Substitutions in a minibinder modelled against a bacterial GatB/YqeY domain-containing protein

The starting design was an 81-residue helical minibinder that lay with its second and third helices against a mostly helical surface of the target, a bacterial GatB/YqeY domain-containing protein. All structures and effects on binding described here came from computation, and none was measured.

Target sequence: MSLQQQLDDDLKTAMKAGEKARVGVLRMLRAEMTNARIERGHALDEAEILDVLTRYARKRRDAAAEYEKGGRQDLVDKELAEADIVQGYLPQALGEGELLELVEAVVRDLGAGGMQDMGRVMKETLQRAAGRADGAAVSALVKRRLAG

Starting binder sequence: DSQLEEIRLLKDIIRKMKKKYPKKKALRENRAKLKKYMKELNDFQERMRREGAEAVADELSKVLMEVLLFLEDVLDKILAE

Modelled complex:
């Protein structure tokens, strides 16, 4: 079942179940995908759908950060809950073990031996991770590996 | 009251599109307005639901869904050609 079909089916299910927040999120994702189809002039492939979802989730988190500055915790909670709904459709980040293996491979491939190599190792690790790794987590692992 | 004006504007855009089948260029030119009004109506619907105005929120949800399904139908026909 395609991601498009799953999103469509989940909207129907949420409507039948009376899950109003979930309906709202899924309806807006469908609207964003329709807008993207208009812009591109063709049906969206899976990667394009994931891009729409990623951007939508980021907008929710950015809005939560702004509401936090204004002391509106009720709106913070709502925006983060909506981001979580969208996150459930996105691919998982690399696990810690997978990331450690990647760092070790990069260190080996580059012949890195110390902290002077930190920048090179960071750059290559993040490139190979292809957006599935947090820079802070990579930094911590690389520092640990090279200092040791 | 400004929310009622936004609903009227969205319905007017849809009515015009139903009378004059849009080409890809015309649809793209209205894209930003449609996106803006749909987002504003969804935010309004969510606010009404949060404030306990469930009947208003339900009606806004129906309008949003009707508009979305119409746009998908139009787009499917344009892209099939």
């Amino acid at each position: 079942m395609s991601l498009q079909q799953q999103l469509d089916d989940d909207l129907k299910t949420a409507m039948k179940a009376g899950e109003k927040a979930r309906v709202g999120v899924l309806r807006m994702l469908r609207a964003e995908m329709t807008n993207a189809r208009i812009e591109r002039g063709h049906a969206l492939d899976e990667a394009e759908i994931l891009d729409v979802l990623t951007r939508y989730a980021r907008k929710r988190r950015d809005a939560a950060a702004e509401y936090e500055k204004g002391g509106r915790q009720d709106l913070v909670d709502k925006e983060l809950a909506e981001a979580d709904i969208v996150q459930g459709y996105l691919p998982q980040a690399l696990g810690e073990g997978e990331l450690l293996e990647l760092v070790e491979a990069v260190v080996r491939d580059l012949g890195a031996g110390g902290m002077q190599d930190m920048g090179r190792v960071m750059k290559e690790t993040l490139q190979r991770a292809a957006g599935r790794a947090d820079g802070a987590a990579v930094s911590a692992l690389v520092k640990r590996r090279l200092a040791g | 009251d400004s929310q009622l004006e936004e609903i009227r504007l969205l319905k007017d855009i849809i009515r015009k599109m139903k009378k004059k089948y849009p080409k890809k260029k015309a649809l793209r030119e209205n894209r930003a307005k449609l996106k803006k009004y749909m987002k504003e109506l969804n935010d309004f619907q969510e606010r009404m639901r949060r404030e306990g105005a469930e009947a208003v929120a339900d009606e806004l949800s129906k309008v949003l869904m009707e508009v979305l399904l119409f746009l998908e139908d139009v787009l499917d026909k344009i892209l099939a050609e």

The binder's third helix ran along the target helix spanning R27 to I38. Binder L64 and M65 lay against target R27, L68 against R30 and A31, L75 against R37 and I38, and L79 against the G41–H42 loop. Beside this hydrophobic row, binder D58, E72 and D76 formed salt bridges with target K20, R30 and R37, respectively. On the second helix, binder R31 hydrogen-bonded to target N35 and paired with E39, while K35 and E46 paired with target E32 and K78.

The S61W mutant was predicted to diminish binding. Binder S61, on the third helix, had only grazed target R27, and with tryptophan there the complex could not be modelled reliably. The large ring may have been awkward to accommodate, but no new contacts could be read to confirm this.

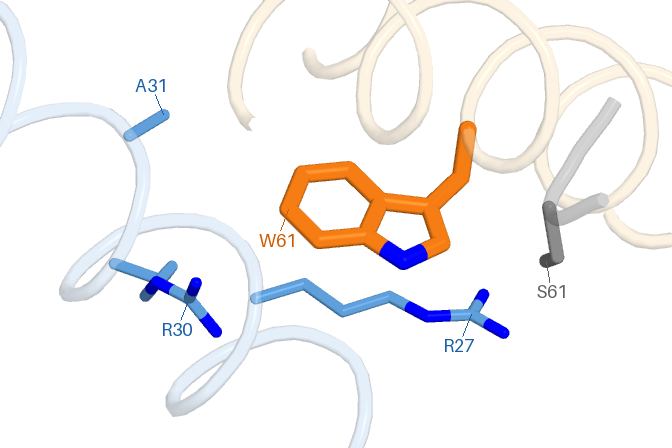
Binder substitution S61W near target R27, R30 and A31, with the old side chain in gray, the new one in orange and target residues in blue. Here and below, any dashes link polar atoms that lie close in one sampled model; a bond that most other predictions lack is treated as absent in the text.

L68F gave a large predicted loss. The leucine had rested on target R30 and A31 in the middle of the interface, whereas the mutant had no dependable placement. Phenylalanine is also hydrophobic, so its broad, rigid ring was the likelier problem.

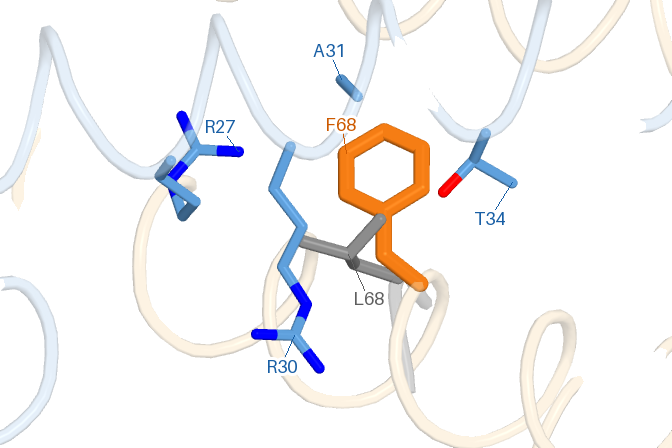
Binder substitution L68F near target R27, R30, A31 and T34.

With L68K, predicted affinity decreased sharply, and the binding mode became uncertain. Lysine would bring a positive charge to a nonpolar contact flanked by target R27 and R30, which plausibly added repulsion to the loss of leucine's fit.

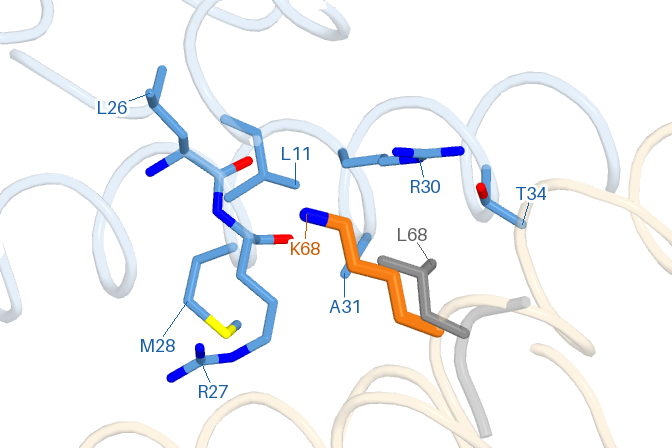
Binder substitution L68K, laid onto the earlier pose, near target R27, R30 and A31.

L68W was predicted to be very harmful, again leaving no trustworthy model of the complex. An alanine such as target A31 lets a neighbouring helix approach closely, and the space that held leucine was probably too shallow for tryptophan. The starting design remained the best design so far.

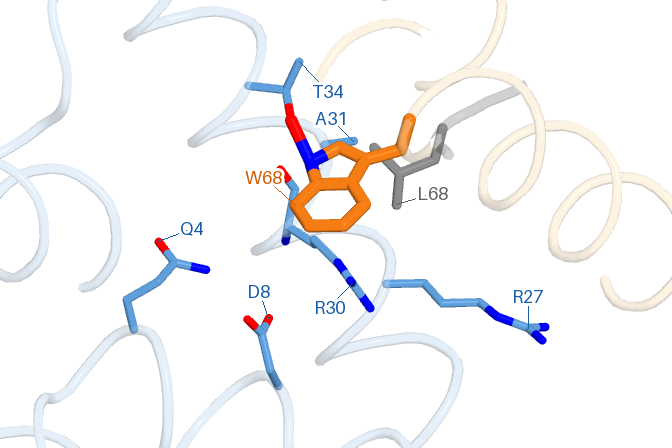
Binder substitution L68W near target R27, R30, A31 and T34.

L75V produced a large predicted gain. Valine touched the same target residues as leucine, R37 and I38, and the salt bridge from binder R31 to target E39 was lost, so the contacts alone did not explain the gain. A shorter side chain may have let the helices sit together more comfortably. This mutant became the best design so far.

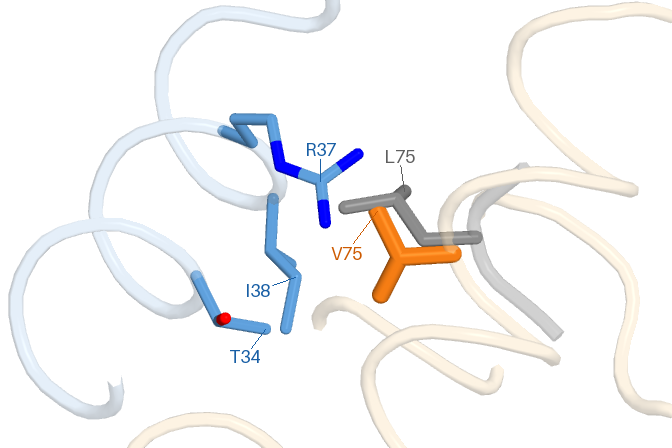
Binder substitution L75V near target T34, R37 and I38.

Y21F, which removed a hydroxyl group from a binder loop, was predicted to be harmful. Neither ring made a persistent contact with the target in these models, leaving the loss unexplained. Tyrosine was retained.

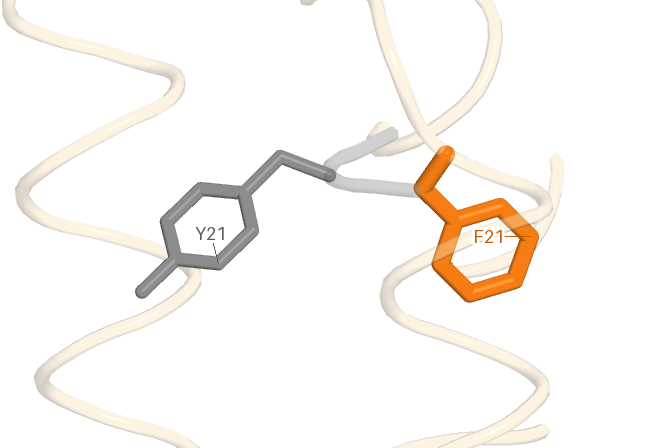
Binder substitution Y21F, with the old binder laid onto the new pose and no target residue close enough to draw.

V75F was predicted to diminish binding greatly. Valine had fitted against target R37 and I38, but the phenylalanine mutant could not be placed with certainty. Together with the advantage of valine over leucine, this suggested that the site had little room.

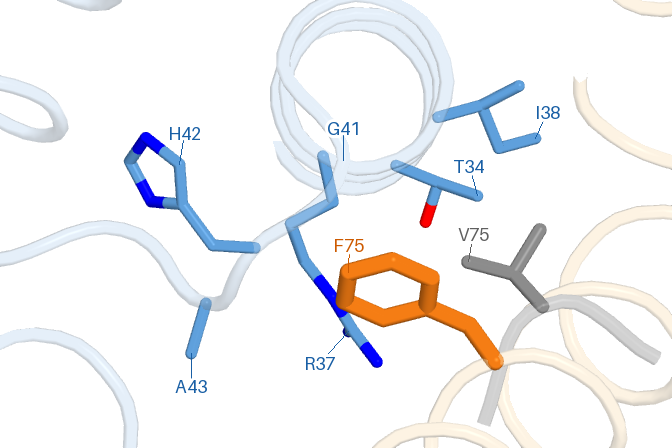
Binder substitution V75F near target T34, R37 and I38.

For R31Y/L71F/E72S, predicted affinity fell steeply. Binder Y31 exchanged arginine's hydrogen bond with target N35 for one with the A31 backbone, and F71 added target I38 to the existing contact with T34. S72 only brushed the target, giving up the glutamate's salt bridge with R30. The extra aromatic packing may not have repaid the lost polar contacts, although no single substitution could be blamed.

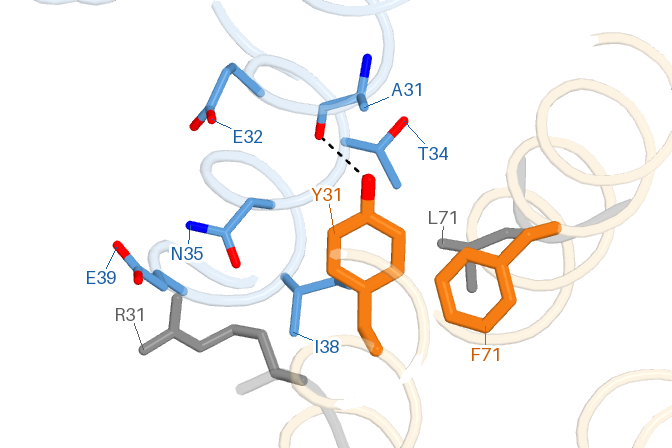
Binder substitutions R31Y and L71F near target A31, T34, N35 and I38.

S61M/M65A/L68V led to a large predicted loss, with no reliable bound arrangement. Binder M65 had covered target L11 and R27, and L68 now spanned R27, R30 and A31. Shortening both could have hollowed out the hydrophobic contact, but their effects could not be separated from that of lengthening residue 61.

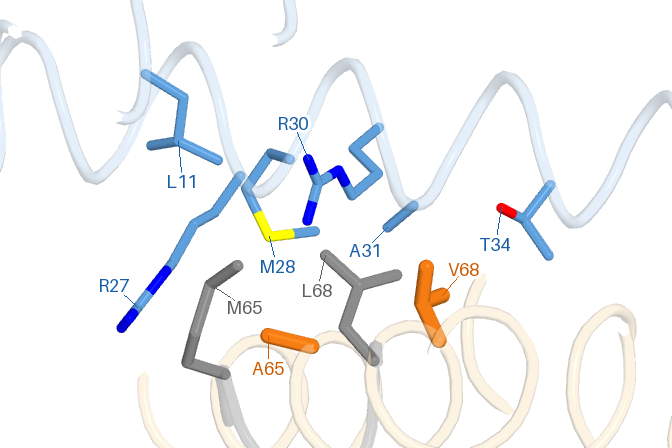
Binder substitutions L68V and M65A near target L11, R27, R30 and A31.

M65Q was predicted to be very harmful, and its position on the target was uncertain. Glutamine is about as long as methionine but ends in a polar amide. The result suggested that target L11 and the aliphatic stem of R27 needed a nonpolar partner.

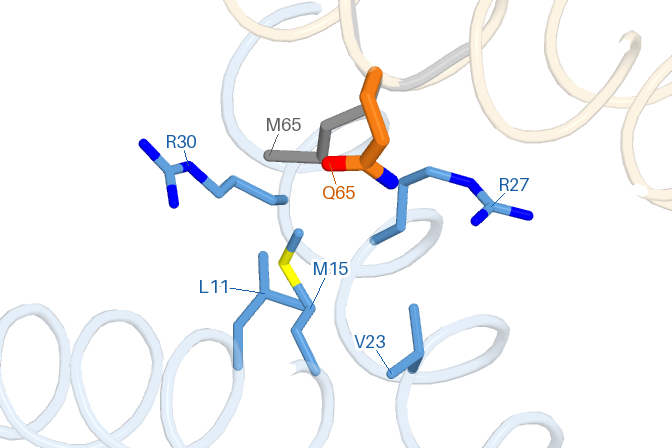
Binder substitution M65Q, laid onto the earlier pose, near target L11, M15 and R27.

L68F, this time in the design carrying V75, again gave a large predicted loss. Leucine's contacts with target R27, R30 and A31 gave way to an ill-defined complex, so the smaller residue at 75 had apparently made no room for a ring at 68. The L75V mutant was still the best design so far.

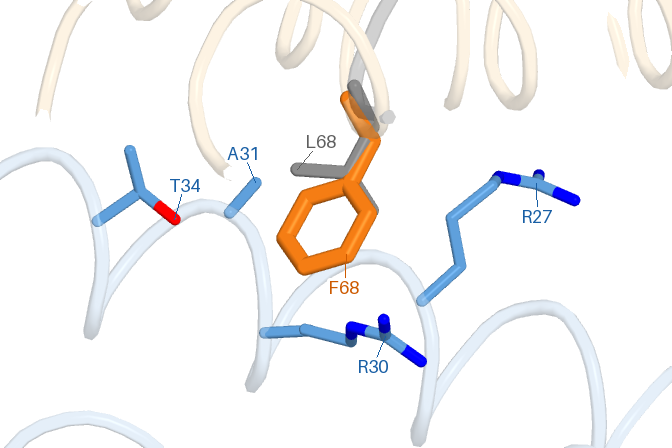
Binder substitution L68F, laid onto the earlier pose, near target R27, R30, A31 and T34.

D1S/M17L/Q45I was predicted to boost binding. Binder residues 1 and 17, at the N-terminus and in the first helix, had no lasting target contact before or after. Isoleucine at 45, in the second helix, skimmed target R27 as glutamine had. Elsewhere, binder M65 gained contact with target R30 and V75 lost contact with R37. These small shifts did not identify the cause, and all three substitutions were carried forward in the new best design so far.

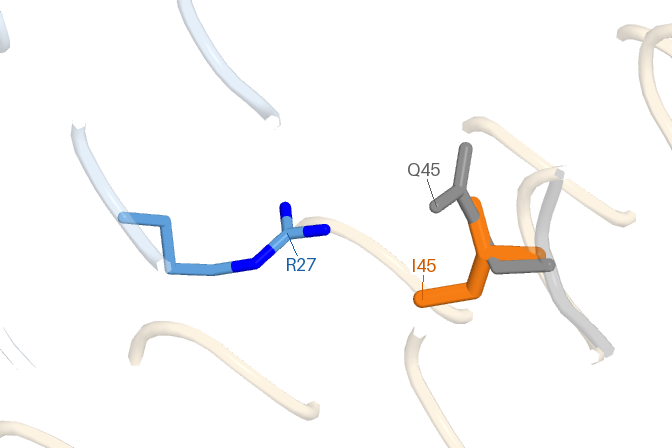
Binder substitution Q45I near target R27.

I45Y/S61W/L79N brought a steep decrease in predicted affinity. Binder Y45 lay more fully on target R27 and reached M28, while W61 leaned on R27 in place of the hydrogen bond that serine had by then formed. N79 hydrogen-bonded to the target G41 backbone but lacked leucine's packing on R37, G41 and H42. The binder also moved, separating its L27 from target I38 and its R31 from N35. The new contacts apparently did not make up for those surrendered.

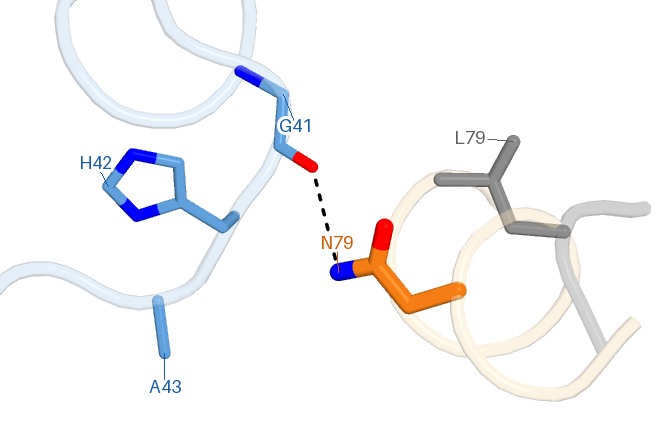
Binder substitution L79N near target G41, H42 and A43, with the old binder laid onto the new pose.

The reversion V75L resulted in a predicted loss. Leucine reached target R37 as well as I38, and binder R28 gained hydrogen bonds to the target backbone at I38 and E39. However, binder L68 came away from target R30, E72 from T34, and R50 from target L75. The longer side chain may have improved its own contact at the expense of others, and valine was kept.

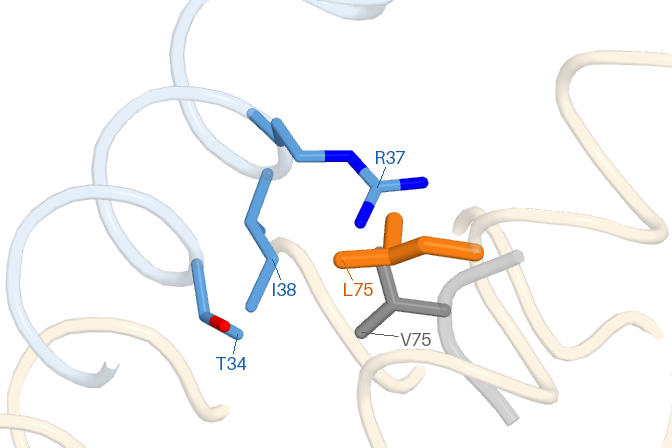
Binder substitution V75L near target T34, R37 and I38.

R31V/E46M/L68M was predicted to diminish binding substantially. Binder V31 still touched target N35 and I38 but could not hydrogen-bond to N35. M46 met target A21 and gave up the salt bridge with K78, although it also removed a negative charge near E82. M68 kept target R27 and R30 but lost A31, and binder M65 and E72 no longer packed against R30. Any of these losses could have contributed.

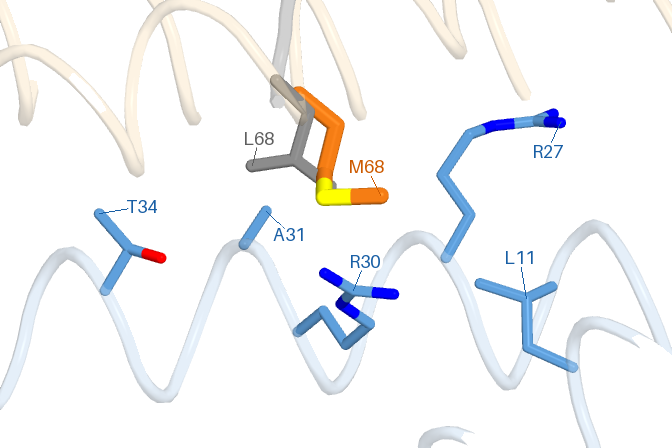
Binder substitution L68M near target R27, R30, A31 and T34.

A large predicted loss followed L27M/E46T/M65Y. Binder M27 preserved the contact with target I38, while T46 touched K78 without the charge to pair with it. Y65 kept target L11 and M15 but lost methionine's contacts with R27 and R30. A rigid ring may have followed this surface less well than a flexible chain, though the missing salt bridge was an equally possible cause.

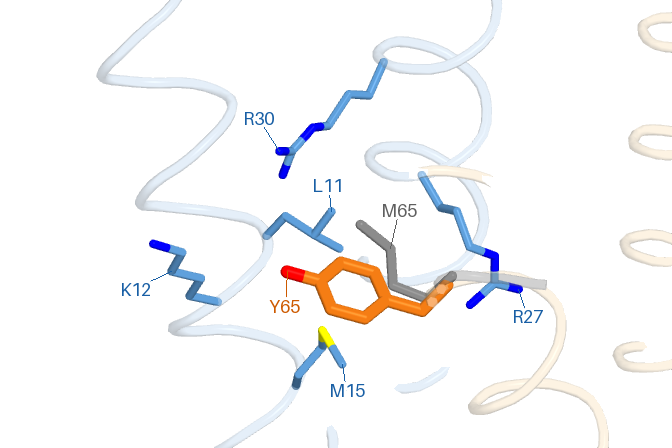
Binder substitution M65Y near target L11, M15, R27 and R30.

With M48I, predicted affinity increased. Neither residue at this second-helix position maintained contact with the target, yet the binder settled into a different pose. Its L27 left target I38 and its R31 left N35, while the backbone of S1 formed hydrogen bonds with target K78, E79 and E82. The branched isoleucine may have acted indirectly, by altering how the binder's own helices packed. This mutant became the best design so far.

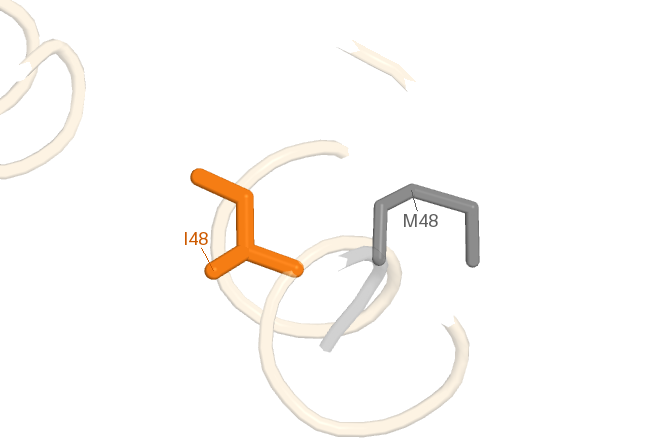
Binder substitution M48I, with the old binder laid onto the new pose and no target residue close enough to draw.

L17F/L68Y/L79I was predicted to be very harmful and yielded no dependable complex. In the new pose, binder L17 had rested on target I38, L68 on R27, R30 and A31, and L79 on R37, G41 and H42. The loss agreed with the earlier results for rings at 68, but tyrosine was not tested alone.

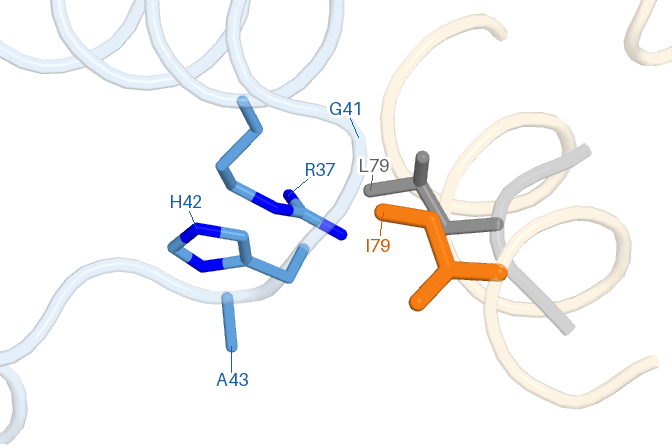
Binder substitution L79I near target R37, G41, H42 and A43.

The best design overall therefore carried D1S/M17L/Q45I/M48I/L75V. It showed a large predicted gain over the starting design, and its interface was modelled with confidence.

Final binder sequence: SSQLEEIRLLKDIIRKLKKKYPKKKALRENRAKLKKYMKELNDFIERIRREGAEAVADELSKVLMEVLLFLEDVVDKILAE

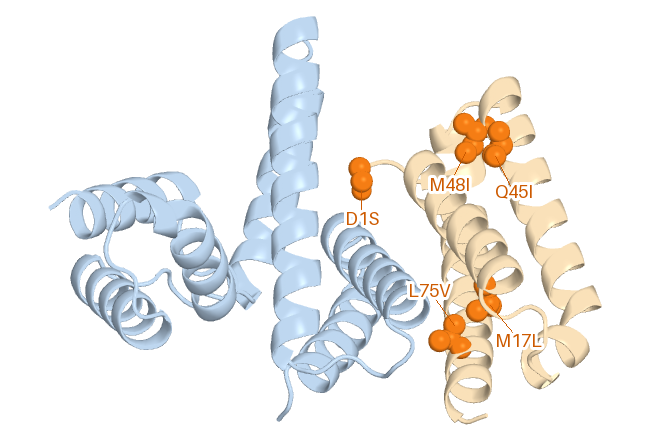
The final complex, with the target in pale blue, the binder in pale orange and side chains that differ from the start as orange spheres.

In this model the third helix held its original track, but the first helix had replaced the second as its partner at the interface. Binder L9, I13 and L17 covered target M28, A31 and I38, while E5, E6 and K16 formed salt bridges with target R60, R27 and E39. Binder K20 and Y21 hydrogen-bonded to the target backbone at I38.

The predictions favored a closely fitted row of aliphatic side chains along the target's R27–I38 helix: methionine at binder position 65 against target L11 and R27, leucine at 68 over A31, and the smaller valine at 75 against R37 and I38. The best model flanked these with L64 and L79, used S61 to hydrogen-bond to target R27, and matched target K20, R30 and R37 with acidic residues at 58, 72 and 76, although most of these positions were not tested singly. The predictions disfavored aromatic rings at 61, 68 and 75, a positive charge at 68, a polar amide at 65 and removal of the Y21 hydroxyl. They also favored isoleucine at 48, away from the target, where the predicted gain came with a change in which binder helix met this surface.